Reshaping a nanobody against a bacterial tautomerase-like protein

The surface in question is made of two helical stretches and the loops beside them, on a bacterial 4-oxalocrotonate tautomerase-like domain-containing protein. The binder is a nanobody, with three binding loops called CDR1, CDR2 and CDR3.

Target sequence: MPIVEVHLVEGAHTPTQLAGLLTGLSARYAEVLDSPLSRIRAYLTLHEPGHWSTGGEPGVPAPYFTAIVLAGRPAEQRHRLLAAFTDVVVDVLGVDREVVRGRIIQVDPDDWGIGGVPASAARRAEIAARES

Starting nanobody: QVQLAESGGGLVQPGGSLRLSCSASGGNFNRVEMGWYRQAPGKQRELVASILTVMFIVTNYADSVKGRFTISRDNVEKRVYLEMNNLKPEDTAVYYCNAYRKGTSYWGQGTQVTVSS

The predicted pose of the binder on its target:
Amino acid sequence: MPIVEVHLVEGAHTPTQLAGLLTGLSARYAEVLDSPLSRIRAYLTLHEPGHWSTGGEPGVPAPYFTAIVLAGRPAEQRHRLLAAFTDVVVDVLGVDREVVRGRIIQVDPDDWGIGGVPASAARRAEIAARES
Amino acid sequence: QVQLAESGGGLVQPGGSLRLSCSASGGNFNRVEMGWYRQAPGKQRELVASILTVMFIVTNYADSVKGRFTISRDNVEKRVYLEMNNLKPEDTAVYYCNAYRKGTSYWGQGTQVTVSS
């Protein structure tokens, strides 16, 4: 169920960099969360340069990521995700660390569907273990 | 300033193999995306294969060469290679080494590959 999306300016990065970003984000996500890689979704949203500004300057790249996890993960783990995702973005895209922004969005297990079943029911024991 | 020099092109029969080599000098070779492009007469230059080595190796291949061509790099010797197997007449082109970083591409002079019986 872990999700990560990265917002980028279209044309600023090569297809190889974009593939590496998705692979690296997925690997670090799985590692930090101790989650099966098969549960992770990573995707990009590419914005036309004229539809993006950084510091008021159109088309200037500044990667922005959002990540969704089920509520109940310790703060230390969530902070490690912020750092790990930033590391991947910087290493793969070669951007300055200072321009990268990201956030973690926590979702109530009752509000996350797995095959149409709430995660609170489908993953009950697993979620309880994280909160202990 | 990165400078690139290709070698290893030549004439080969269909089904044959060649290994292209590209040496890089100047600039920082690490964290630079390296690639091979080709251009046949009357056609646009197209990506053949690319490789980026960061915390792990990432490669990308044109569909027409998948399973036949392999890109690799040696960061100590500052070289990138293209192993070409099971060559076909449609692989005939000038092959260019490319280095890309932060919006700037650097190109070699090109090396001719001709696949003909």

All structures and outcomes here are computed predictions, plausible but untested by experiment. Residues are numbered sequentially along each chain, not by an antibody scheme. Each candidate is made from the current lead, the best design so far, and compared with it. The first lead is the starting nanobody, which has no reliable placement on the target.

Is the S50→T + M55→K + Y100→S candidate predicted to be the better binder? No, it is predicted to be worse. It adds a methyl group and a positive charge to CDR2 and removes an aromatic ring from CDR3. Neither design settles convincingly on the target, so contacts cannot explain the difference. The starting nanobody stays in the lead.

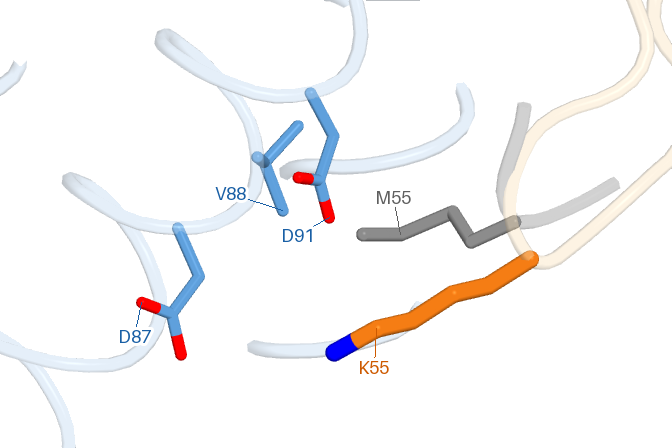
Binder mutation M55→K with target D87, V88 and D91, showing the old side chain in gray, the new one in orange and target residues in blue. Throughout, dashed lines are the polar contacts of just the one model drawn; the text counts only contacts that most of the models share.

What is the effect of R31→K + Y100→F + K102→T on binding? Positive, by prediction, and all three mutations are carried forward. The nanobody now takes up a defined position: K31 in CDR1 forms a salt bridge with target D91, while in CDR3, F100 rests on target T14 and T102 on target G94. A charge pair and two close fits plausibly anchor it, though no single mutation can be credited.

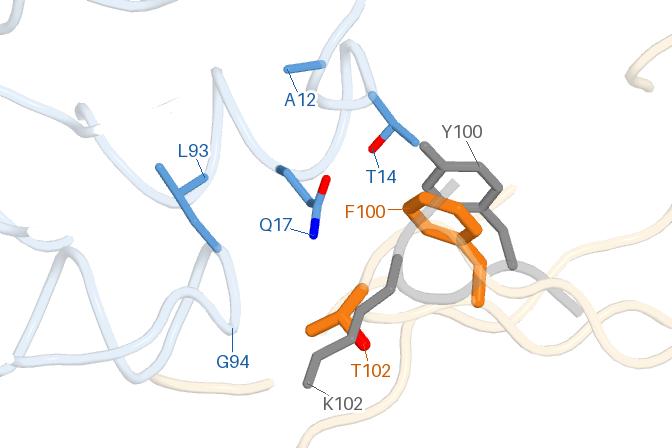
Binder mutations Y100→F + K102→T with target A12, T14, Q17, L93 and G94.

Would L52→V + R101→K tighten or loosen the grip on the target? Loosen it greatly, as modelled. In the current lead, L52 in CDR2 lies against target T16 and Q17, and R101 in CDR3 hydrogen-bonds to the backbone of target D91. The candidate has no dependable position and is dropped. Both replacements are chemically similar but shorter, so lost reach may be the cause.

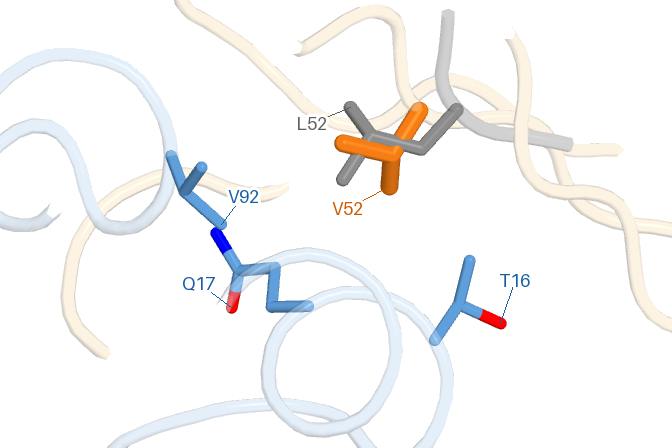
Binder mutation L52→V with target T16, Q17 and V92.

Does E33→P + V54→I + F56→Y compromise binding? Yes, predicted binding suffers badly, and no clear arrangement remains. The lead's E33 in CDR1 hydrogen-bonds to target T14 and T16. In CDR2, V54 touches target D91 and V92, and F56 covers target T23, G24 and A27. Proline cannot supply glutamate's hydrogen bonds, and the two larger side chains may crowd the helices.

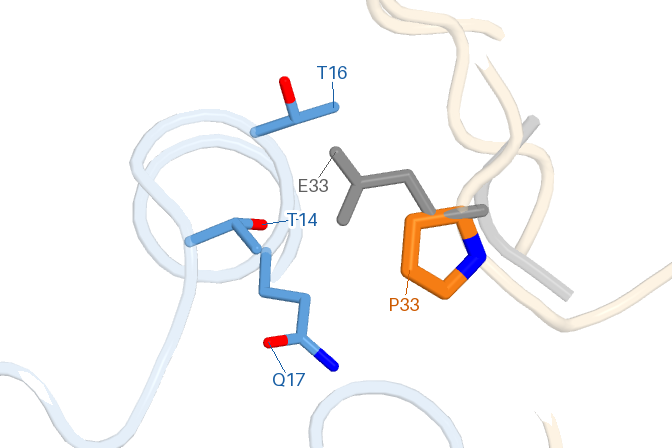
Binder mutation E33→P, laid onto the earlier design's pose, with target T14, T16 and Q17.

Is S50→D + L52→I + R101→D expected to bind better than the current lead? No, far worse. The lead's S50 hydrogen-bonds to target T16, beside the contact made by L52, and R101 bonds to the backbone of target D91. The candidate cannot be placed reliably. Aspartate cannot donate arginine's hydrogen bond and may be repelled by target D91, although the CDR2 mutations could also be responsible.

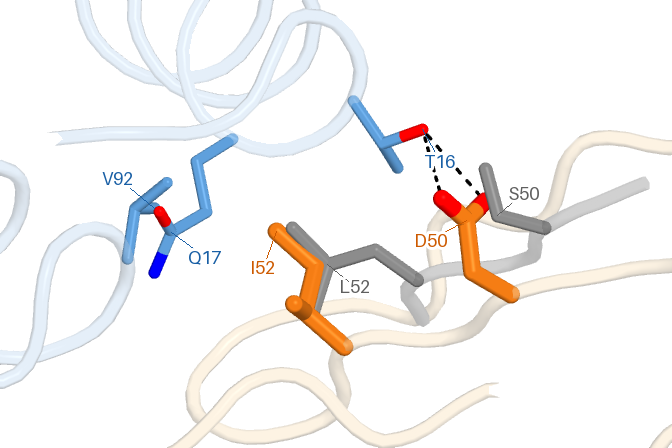
Binder mutations S50→D + L52→I with target T16, Q17 and V92.

What does M55→I + V58→P do to binding? The predicted effect is strongly negative. In the lead's CDR2, M55 reaches target G24, R28 and V88, spanning both helices, and V58 sits on target T16 and A19. The candidate loses its defined position. Branched isoleucine may not fit where flexible methionine does, and proline may distort the binder's backbone.

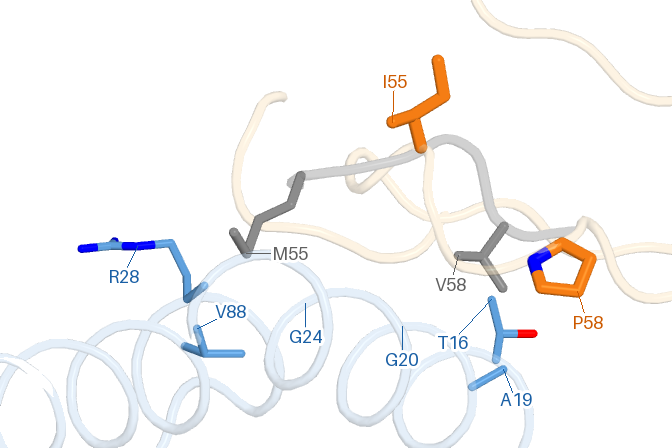
Binder mutations M55→I + V58→P, laid onto the earlier design's pose, with target T16, A19, G24, R28 and V88.

Would I51→L + L52→D make the hold tighter or looser? Much looser, by prediction, with no settled placement. The lead's I51 only grazes target T16, whereas L52 lies against both T16 and Q17. Burying a charge in place of that leucine seems the likelier problem, but the two mutations are not tested separately.

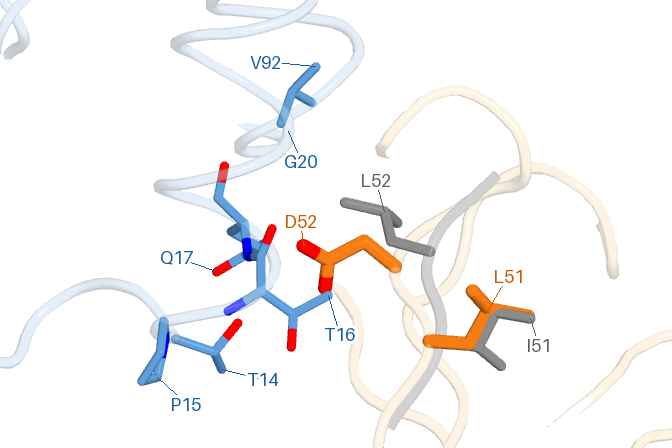
Binder mutations I51→L + L52→D, laid onto the earlier design's pose, with target T16, Q17 and their neighbours.

Does S50→P + V58→I compromise binding? Yes, severely in the prediction, so the lead is unchanged. Binder S50 hydrogen-bonds to target T16 and V58 touches target T16 and A19, but the candidate's position is too uncertain to assign contacts. Proline removes the serine hydroxyl and constrains the backbone, while isoleucine adds bulk. This pair alone cannot show which matters.

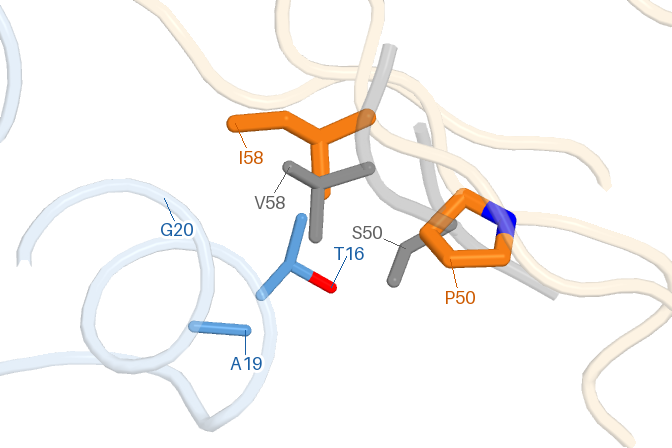
Binder mutations S50→P + V58→I with target T16, A19 and G20.

Is V58→I alone predicted to give the better binder? Yes, and it becomes the current lead. I58 keeps valine's contacts with target T16 and A19 and extends to G20 and T23. Its extra carbon probably fills space over the glycine, where the helix has no side chain. The result also points to S50→P as the source of the previous loss.

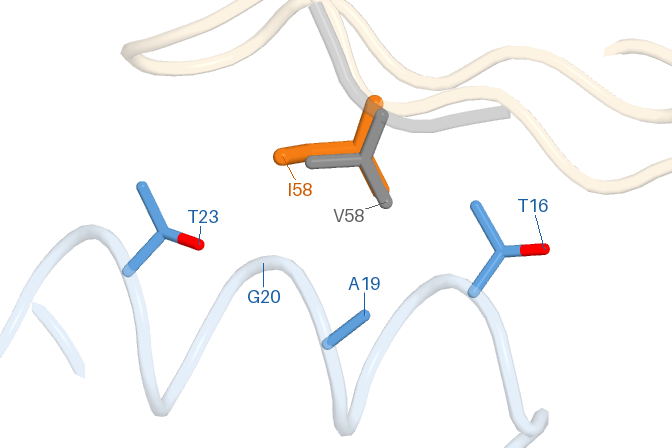
Binder mutation V58→I with target T16, A19, G20 and T23.

What is the effect of T53→D + M55→L on binding? Positive, as computed, and both mutations are kept. Binder position 53 makes no lasting target contact with either side chain, and L55 rests on target V88 just as M55 does in the preceding lead. The contacts do not explain the gain, though a better-shaped CDR2 is one possibility.

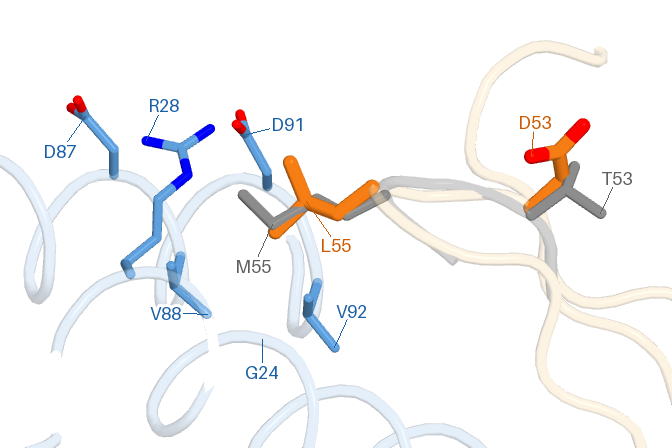
Binder mutations T53→D + M55→L with target G24, R28, D87, V88, D91 and V92.

Would F56→P + I58→E tighten or loosen the grip? It is predicted to loosen sharply, leaving no trustworthy placement. The lead's F56 covers target T23, G24 and A27, and I58 covers T16, G20 and T23 along the same helix. Small glycine and alanine residues leave room there for bulky nonpolar partners, a role that proline and charged glutamate probably fill poorly.

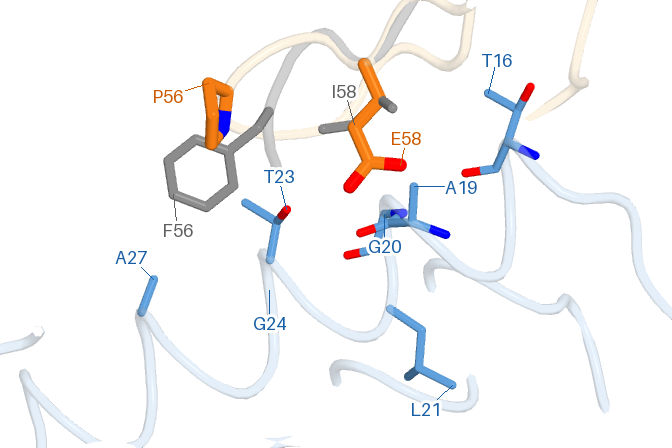
Binder mutations F56→P + I58→E, laid onto the earlier design's pose, with target T16, G20, T23, G24 and A27.

Does M34→I + S105→H compromise binding? No, it strengthens predicted binding, and this candidate takes the lead. Position 34 in CDR1 has no steady target contact before or after. In CDR3, H105 just brushes target T14, where serine made no lasting contact. Meanwhile binder R101 gains a hydrogen bond to the backbone of target V90 and contact with G94, suggesting an indirect benefit from one or both mutations.

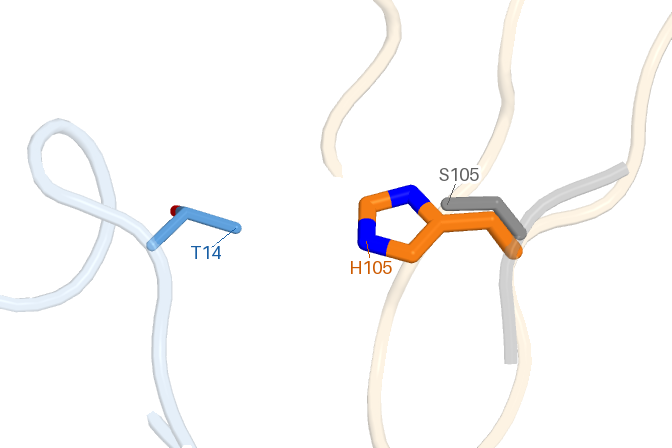
Binder mutation S105→H with target T14.

Is K31→Y + L52→T predicted to be the better binder? No, it is predicted far worse and has no clear position on the target. Tyrosine lacks the charge that lets the lead's K31 pair with target D91. Threonine is smaller and more polar than the leucine lying on target T16 and Q17. Either change could account for the loss.

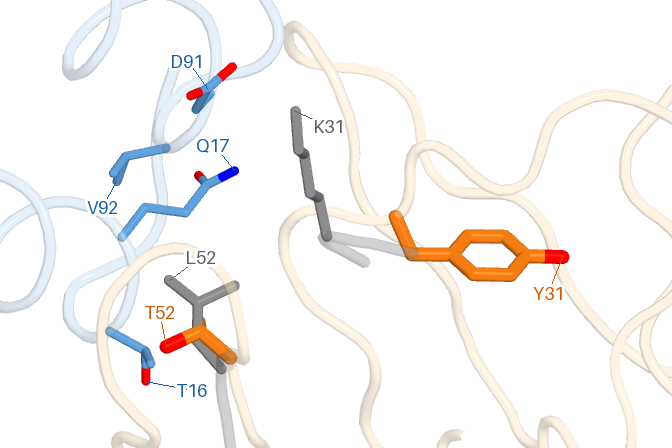
Binder mutations K31→Y + L52→T with target T16, Q17, D91 and V92.

How does L52→S + V54→T affect binding? Very negatively, by prediction. The lead's L52 touches target T16 and Q17 on one helix, and V54 touches D91 and V92 on the other. With hydroxyl-bearing residues at both positions, the nanobody no longer docks convincingly, perhaps because these sheltered spots need nonpolar surface.

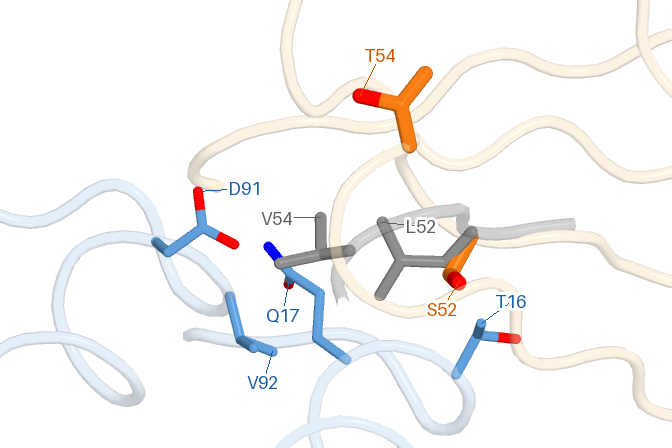
Binder mutations L52→S + V54→T with target T16, Q17, D91 and V92.

Would I58→M + F100→Y + T102→S tighten or loosen the hold? Loosen it, as modelled, although the nanobody stays docked. M58 keeps target G20 and T23 but trades T16 for A19. Y100 retains the ring's contacts with target T14 and Q17 and adds a hydrogen bond to the backbone of A12. S102 hydrogen-bonds to the backbone of target G94 instead of packing against it. The new bonds apparently do not repay the altered packing or the cost of taking hydroxyls out of water, and the lead stands.

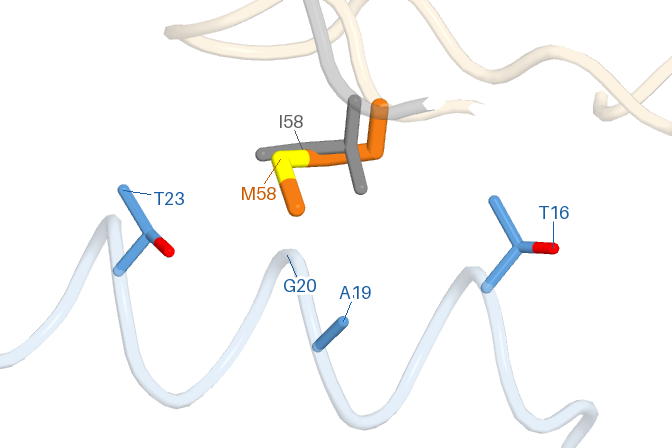
Binder mutation I58→M with target T16, A19, G20 and T23.

Does N28→D + T102→R compromise binding? Yes, predicted binding falls steeply. Position 28 in CDR1 has no steady target contact in either form, while R102 only skims target G94, where threonine sat closely. Next door, binder R101 loses its hydrogen bonds to target Q17, V90 and D91. The long new arginine may displace this part of CDR3, though a contribution from N28→D cannot be excluded.

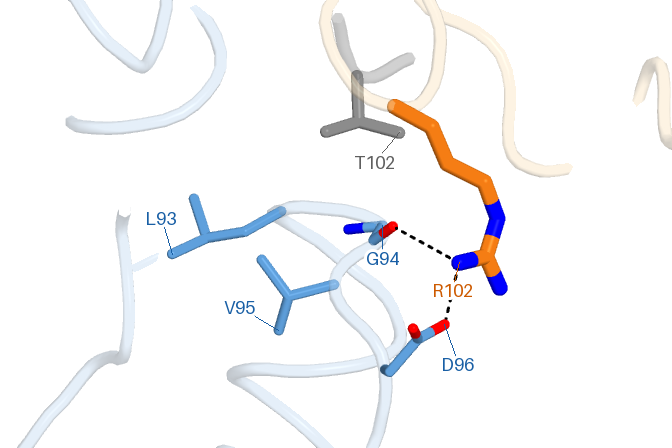
Binder mutation T102→R with target L93, G94, V95 and D96.

Is the K31→N candidate expected to bind better? No, far worse, and it is dropped. The lead's K31 lies against target D91 and forms a salt bridge with it. With short, neutral asparagine there, the nanobody has no reliable placement. Because this mutation stands alone, it is good evidence that lysine's charge, reach or both help hold the modelled interface together.

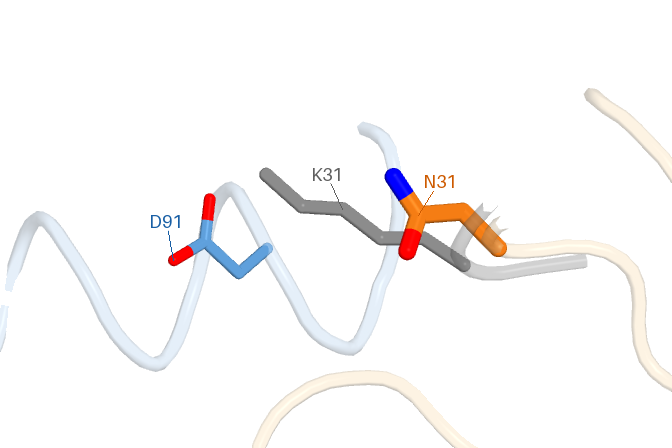
Binder mutation K31→N with target D91.

The best design overall carries R31→K + M34→I + T53→D + M55→L + V58→I + Y100→F + K102→T + S105→H. It is predicted to bind far better than the starting nanobody, with a well-defined interface.

Final nanobody: QVQLAESGGGLVQPGGSLRLSCSASGGNFNKVEIGWYRQAPGKQRELVASILDVLFIITNYADSVKGRFTISRDNVEKRVYLEMNNLKPEDTAVYYCNAFRTGTHYWGQGTQVTVSS

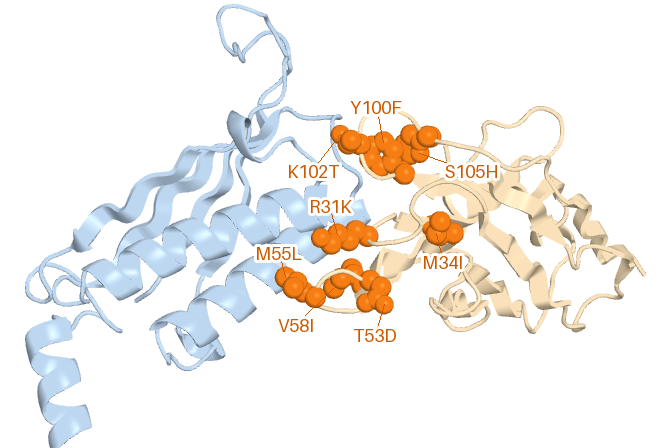
The whole final complex, with the target in pale blue, the binder in pale orange and side chains that differ from the start as orange spheres.

What does this target want from a binder? The predictions favor a nonpolar CDR2 spread across the two helices: L52 on target T16 and Q17, V54 on D91 and V92, L55 on V88, F56 on T23 and A27, and I58 on T16, G20 and T23. Around it they favor polar anchors, with binder K31 paired to target D91, E33 hydrogen-bonded to target T14 and T16, and a small S50 bonded to T16. In CDR3 they favor F100 against target T14 and Q17, a compact T102 on target G94, and R101 bonding to target Q17 and the backbone of V90 and D91. Lysine at 31 and isoleucine at 58 have the most direct support, since each is tested by a single mutation.

The predictions disfavor asparagine at binder position 31 and, by inference, proline at 50. With less certainty, because the mutations come in groups, they argue against replacing L52, putting proline at 33, 56 or 58, making the nonpolar contacts polar or charged, shortening R101, or placing a bulky residue at 102. They also suggest that a new hydrogen bond need not make up for disturbing a close fit.